The target is an HTH hxlR-type domain-containing protein from bacteria.

Target sequence: MGKNLPACPVETTLMLISDRWKVLIIRDLLDGTKRFGELKKSVGDISQKVLTANLRSMEECGLLTRKVFPEVPPRVEYTLTETGYSLKPVLDAMMEWGTAYKQKSSN

Starting nanobody, numbered sequentially along the chain: AVQLQASGGGFVQPGGSLRLSCAASGFTFSSYSMGWFRQAPGKEREFVSAIGDSGIYTYYADSVKGRFTISRDNSKNTVYLQMNSLRAEDTATYYCAANEGFTKTLRSYDYWGQGTQVTVSS

This is the structural model for those sequences.
Amino acid sequence: MGKNLPACPVETTLMLISDRWKVLIIRDLLDGTKRFGELKKSVGDISQKVLTANLRSMEECGLLTRKVFPEVPPRVEYTLTETGYSLKPVLDAMMEWGTAYKQKSSN
Amino acid sequence: AVQLQASGGGFVQPGGSLRLSCAASGFTFSSYSMGWFRQAPGKEREFVSAIGDSGIYTYYADSVKGRFTISRDNSKNTVYLQMNSLRAEDTATYYCAANEGFTKTLRSYDYWGQGTQVTVSS
């Protein structure tokens, strides 16, 4: 995935965050490290299977890290990498545009 | 074996400055975020500052914001903490730490140095 990036920079960004779930996961990790259950609750209507698949994909792409702590039961935490955190301006722009769009649709 | 060697601590008057260094070996330094933490006697270790693997993004604890500056030199495998306008409450052992994720969370850090003492005398 990372070696054969598209020529278009916008397409490169889409390859990393084209799934709505990935953007929401980044949003919820911008303020710090989270456990799986915290993410499932904050992201909303997402199944455990879909959340697991998205977190794995994002880890493989270098957007976040997963860490298992030797507690009983084991504690699993997710943290953005610097690369993942650097998407914040993109998310901010999406939020700004979406807010304006919703206002026009609702009066 | 991974080693993080912190240095540059010492005794300083309030209002003074110190520069801490942390030399790293045994891992690919340019792939890790670096952090500084501190611990005063009888208190829990607390977050001070962190810097991402490229050096572009940083975190600062509110108590040090505007006074401390974290930086790194990937060619020397070293992270720095410039501490200005030092106060008595900055007295602590300062530890550098390394982690692949960019975070303020102490338990996320995999590798730790043995620390360097900073003493600010009122």

All structures and effects on binding here are computed rather than measured, with each outcome reflecting how a structure prediction model rates the interface.

## Design 1: T105I

The mutation T105I, in the binder's CDR3, leaves predicted affinity about the same. Thr105 rests against target Thr33, whereas isoleucine only grazes it, which suggests that this contact contributes little. The starting design remains the best design so far.

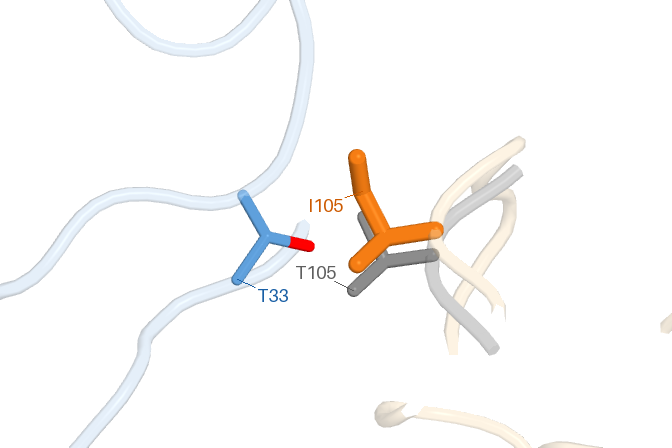
T105I beside target Thr33, with the old side chain in gray, the new one in orange and target residues in blue. Dashes in these pictures mark polar contacts in a single prediction; the description keeps to bonds found in a majority of the models.

## Design 2: D53K

With D53K in CDR2, the nanobody is predicted to bind about as well as before. Asp53 makes a backbone hydrogen bond to target Glu82 but also brings a negative charge close to it. Lysine removes that repulsion yet hardly contacts Glu82, and the backbone bonds from binder positions 53, 56 and 57 disappear. Gain and loss may cancel, and the mutation is not kept.

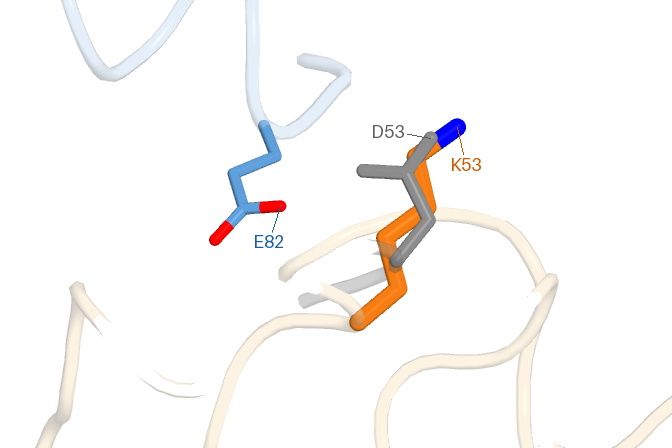
D53K next to target Glu82.

## Design 3: D53K+S54M

Combining D53K+S54M in CDR2 sharply decreases predicted affinity. Binder Ser54 normally hydrogen-bonds to target Glu82 through both backbone and side chain, and this variant cannot be placed reliably on the target. Since D53K alone is neutral, the likely cause is the bulky, nonpolar methionine, by itself or together with the lysine. Both are dropped.

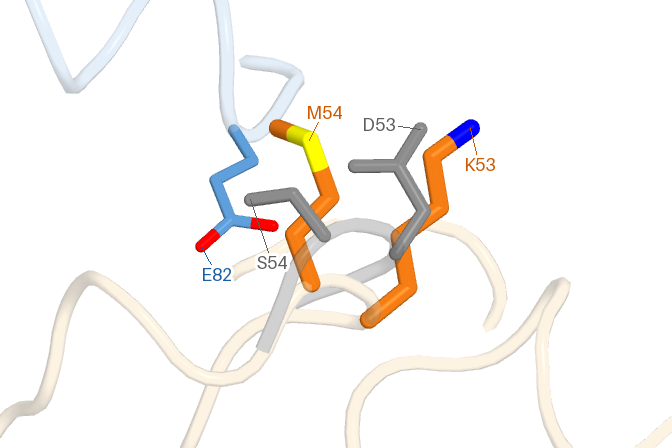
D53K+S54M with target Glu82.

## Design 4: T103Q

T103Q, in CDR3, is far inferior to the starting design by the score. Thr103 hydrogen-bonds to target Thr33 and lies against target Thr79, while the glutamine variant has no dependable bound structure. Glutamine can also form hydrogen bonds, so the trouble may be its length or its lack of threonine's branched shape. Thr103 stays.

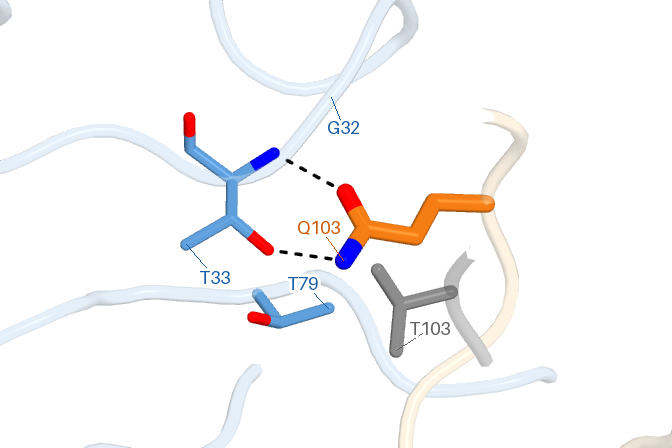
T103Q near target Gly32, Thr33 and Thr79.

## Design 5: S108L

The CDR3 mutation S108L is predicted to bind better and becomes the best design so far. Leucine keeps serine's backbone hydrogen bond to target Lys67 and adds packing against target Thr33 and Phe69. Covering that aromatic ring with a hydrophobic side chain plausibly explains the gain. Elsewhere in the loop, binder Phe102 settles against target Thr81, while binder Thr103 gives up its bond to target Thr33 and its packing against target Thr79.

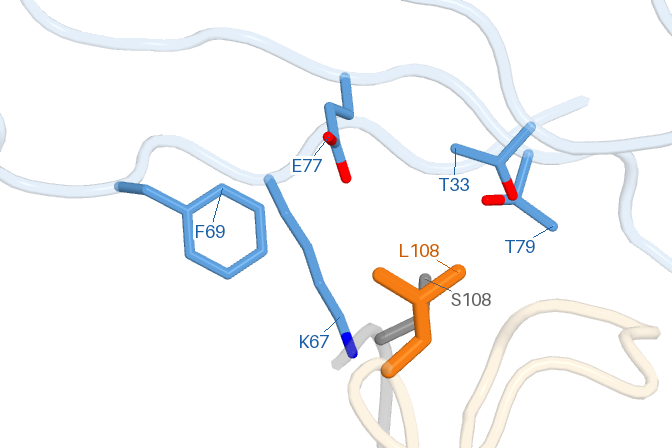
S108L among target Thr33, Lys67, Phe69, Glu77 and Thr79.

## Design 6: N99D

Adding N99D in CDR3 increases predicted affinity over S108L alone. Asn99 hydrogen-bonds to target Lys67, and aspartate turns that contact into a salt bridge. The two side chains are nearly the same size, so the benefit probably comes from pairing opposite charges. The best design so far is now S108L+N99D.

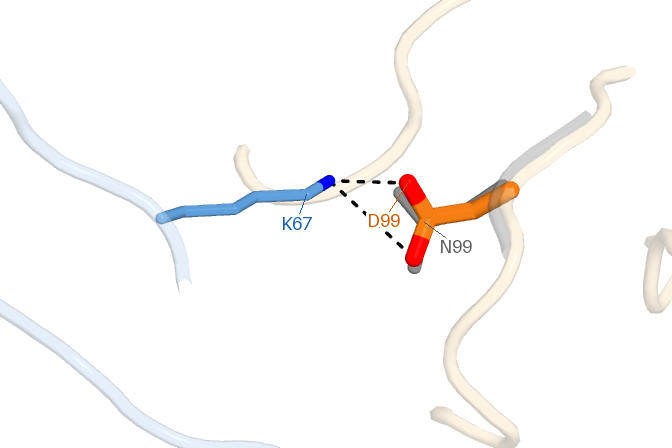
N99D facing target Lys67.

## Design 7: G52N+F102V

G52N+F102V, spanning CDR2 and CDR3, heavily underperforms in silico and is set aside. Binder Gly52 sits at the edge of target Glu82. Binder Phe102 pairs its backbone with that of target Leu80 and lies against target Thr81, Glu82 and Tyr85. No convincing complex emerges for the variant. Valine may be too small to replace the ring, or asparagine may crowd CDR2, but the effects cannot be separated.

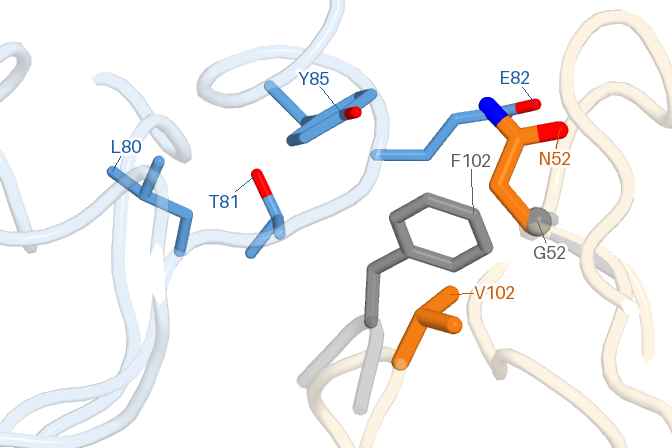
G52N+F102V overlaid on the earlier pose, with target Leu80, Thr81, Glu82 and Tyr85.

## Design 8: I56R+G101E

Predicted affinity decreases steeply with I56R+G101E, and neither mutation is retained. In CDR2, Ile56 makes a backbone hydrogen bond to target Glu82. In CDR3, Gly101 skims target Thr65, Thr79, Leu80 and Thr81. With both replaced by long, charged residues, the binder's placement becomes uncertain. Glutamate may not fit where glycine sits, although arginine could also contribute.

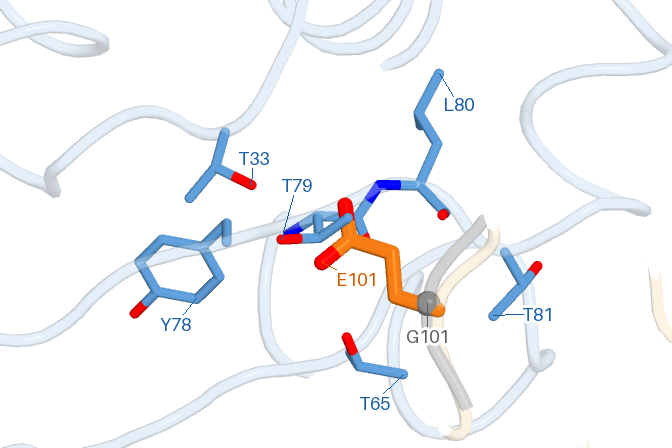
G101E overlaid on the earlier pose, near target Thr65, Thr79, Leu80 and Thr81.

## Design 9: D99T

D99T, in CDR3, is predicted to bind worse than the best design so far. The salt bridge to target Lys67 becomes an ordinary hydrogen bond. Neutral threonine and neutral asparagine both trail aspartate here, which supports the inference that the negative charge matters. Asp99 is kept.

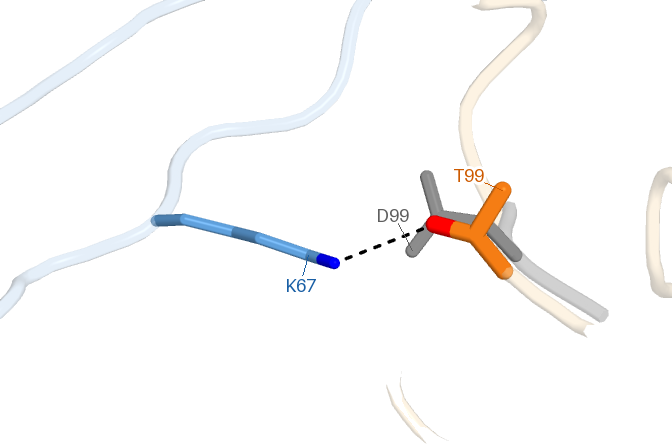
D99T beside target Lys67.

## Design 10: G101T

By the score, the single CDR3 mutation G101T is far inferior. Gly101 makes only glancing contact around target Thr79 and Leu80, yet threonine leaves the complex without a well-defined arrangement. Glycine may allow a close approach or a backbone turn that larger residues cannot, so it stays.

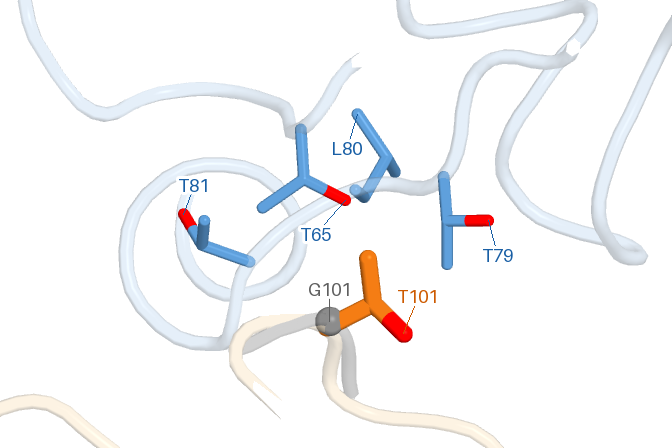
G101T superimposed on the earlier pose, with target Thr65, Thr79, Leu80 and Thr81.

## Design 11: T103L

The nanobody carrying T103L in CDR3 is predicted to bind much worse and is discarded. In the best design so far, Thr103 only brushes target Thr79, so its contacts do not explain why the leucine variant cannot be positioned with confidence. Polar glutamine and nonpolar leucine both fare badly, pointing to limited room or a role for threonine in shaping the loop.

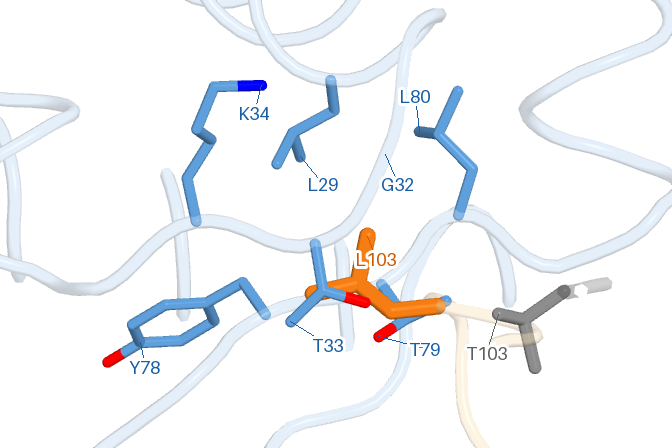
T103L laid onto the earlier pose, near target Gly32, Thr33, Tyr78 and Thr79.

## Design 12: S54G+G101L

S54G+G101L underperforms in silico by a wide margin and is not carried forward. Glycine removes the CDR2 hydroxyl that bonds to target Glu82, while leucine adds bulk where CDR3 passes target Thr79 and Leu80. No reliable binding mode is found. The result with G101T makes position 101 a reasonable suspect, but the effect of S54G is not isolated.

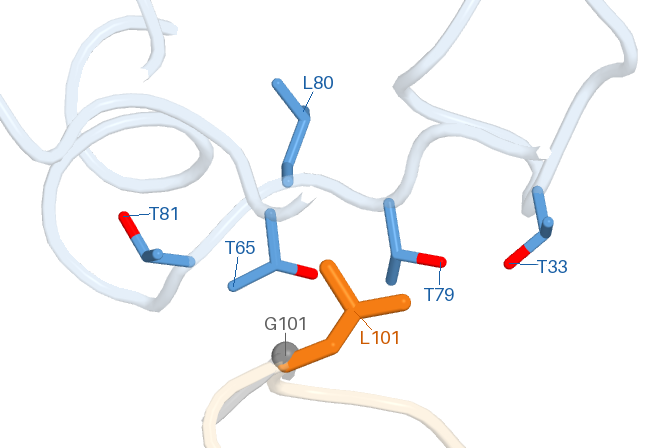
G101L laid onto the earlier pose, with target Thr33, Thr65, Thr79, Leu80 and Thr81.

## Design 13: Y57Q

With Y57Q in CDR2, predicted affinity decreases. Tyr57 spreads across target Glu82, Tyr85 and Ser86. Glutamine retains the backbone hydrogen bond to Glu82 and the packing against Glu82 and Tyr85, but loses the packing against Ser86. A broad aromatic ring probably covers this helix better than a narrow, flexible amide, and Tyr57 remains.

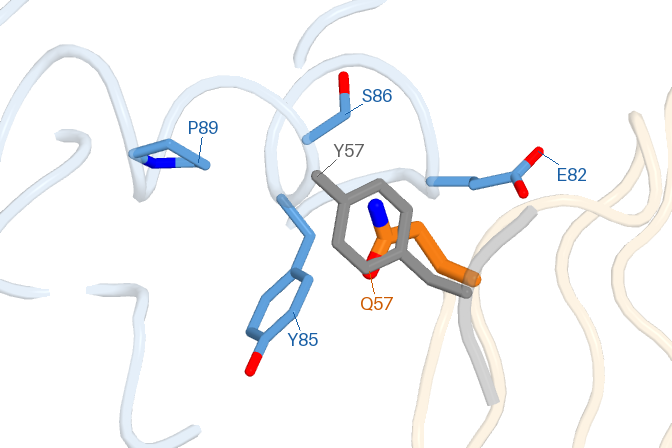
Y57Q against target Glu82, Tyr85, Ser86 and Pro89.

## Design 14: S54N

S54N, in CDR2, performs about level with the best design so far in silico and is not adopted. Asparagine keeps the backbone hydrogen bond to target Glu82 but loses the one made by serine's side chain. That side-chain bond therefore looks dispensable, at least with a small polar replacement, and its loss alone is unlikely to explain the results for the pairs containing S54M or S54G.

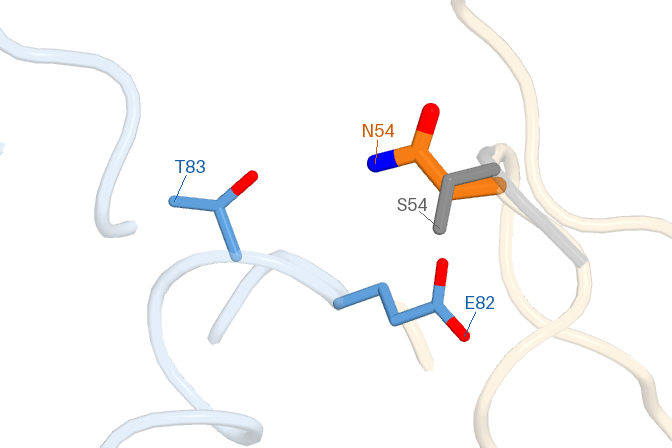
S54N near target Glu82 and Thr83.

## Design 15: G52R+F102Y

The pair G52R+F102Y is predicted to bind far worse, and both mutations are dropped. Arginine puts a long side chain where CDR2 approaches target Glu82, and tyrosine adds a hydroxyl to the CDR3 ring that meets target Thr81, Glu82 and Tyr85. The variant has no trustworthy placement, even though arginine could in principle pair with glutamate. Crowding at either position is possible.

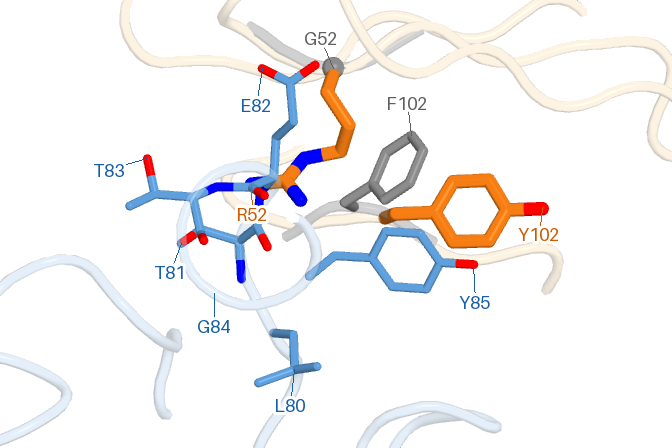
G52R+F102Y superimposed on the earlier pose, with target residues Leu80 through Tyr85.

## Design 16: Y59F+E100K

Y59F+E100K outperforms the best design so far in silico, and both mutations are carried forward. In CDR2, Tyr59 has only marginal contact with target Tyr85 at this stage, whereas phenylalanine packs against it. In CDR3, position 100 just grazes target Thr65 and Thr81 as either glutamate or lysine. Closer aromatic packing is the visible change, but the charge reversal could act at longer range, so neither mutation can take the credit alone.

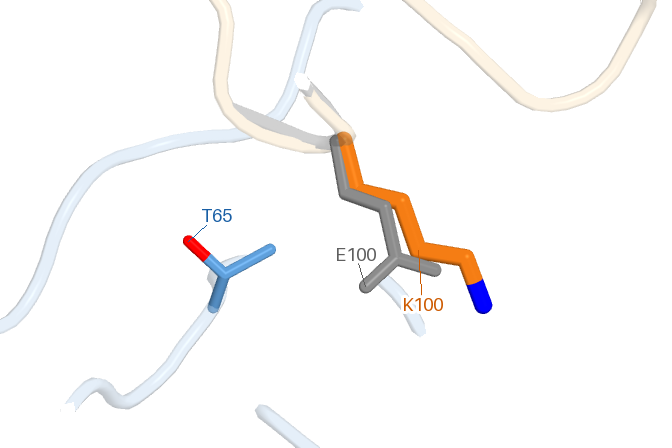
E100K beside target Thr65.

## Design 17: I56F+F102V

I56F+F102V causes a large decrease in predicted affinity and is not kept. Phenylalanine enlarges a CDR2 residue whose backbone bonds to target Glu82, and valine removes the CDR3 ring lying against target Tyr85. The resulting complex is too uncertain to show new contacts. Every design that replaces binder Phe102 fares badly, though each also carries another mutation.

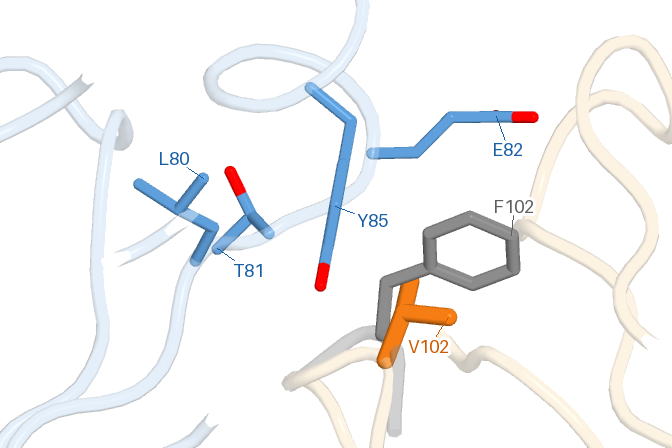
F102V with target Leu80, Thr81, Glu82 and Tyr85.

## Final design

The best design overall is Y59F+N99D+E100K+S108L. It is predicted to bind far better than the starting nanobody, with moderate confidence in the modelled interface.

Final sequence: AVQLQASGGGFVQPGGSLRLSCAASGFTFSSYSMGWFRQAPGKEREFVSAIGDSGIYTFYADSVKGRFTISRDNSKNTVYLQMNSLRAEDTATYYCAADKGFTKTLRLYDYWGQGTQVTVSS

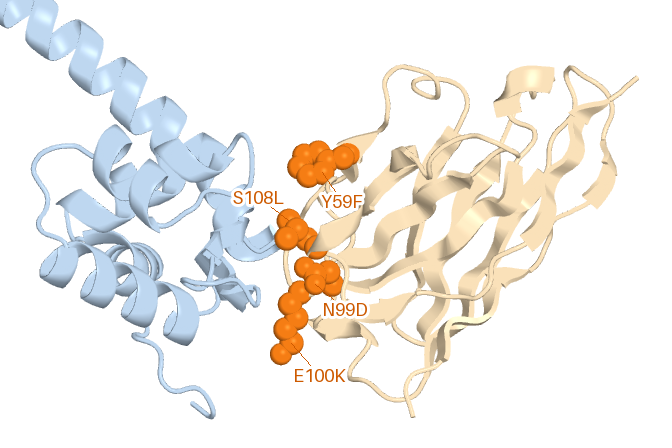
The whole final complex, with the target in pale blue, the binder in pale orange and side chains that differ from the start as orange spheres.

## What the target wants from a binder

Along the target's strands, the predictions favor a negative charge at binder position 99, which joins binder Asp110 in pairing with target Lys67. They also favor hydrophobic leucine at binder position 108, against target Thr33 and Phe69. Binder Arg107 forms a salt bridge with target Glu77 in the final model, though neither it nor Asp110 is tested by mutation.

On the target's helix, the favored arrangement has the CDR2 backbone hydrogen-bonded to target Glu82, with aromatic binder residues Tyr57, Phe59 and Phe102 around target Tyr85. Phe102 also ties the binder's backbone to that of target Leu80. Support for Tyr57 comes from a single mutation, while that for Phe59, its companion Lys100, and Phe102 comes from pairs.

The predictions favor keeping binder Gly101 and Thr103 and, less certainly, Gly52. Larger side chains are best avoided at these positions, however light their contacts appear. Binder positions 53, 54 and 105 tolerate lysine, asparagine and isoleucine respectively, one at a time, with no predicted gain.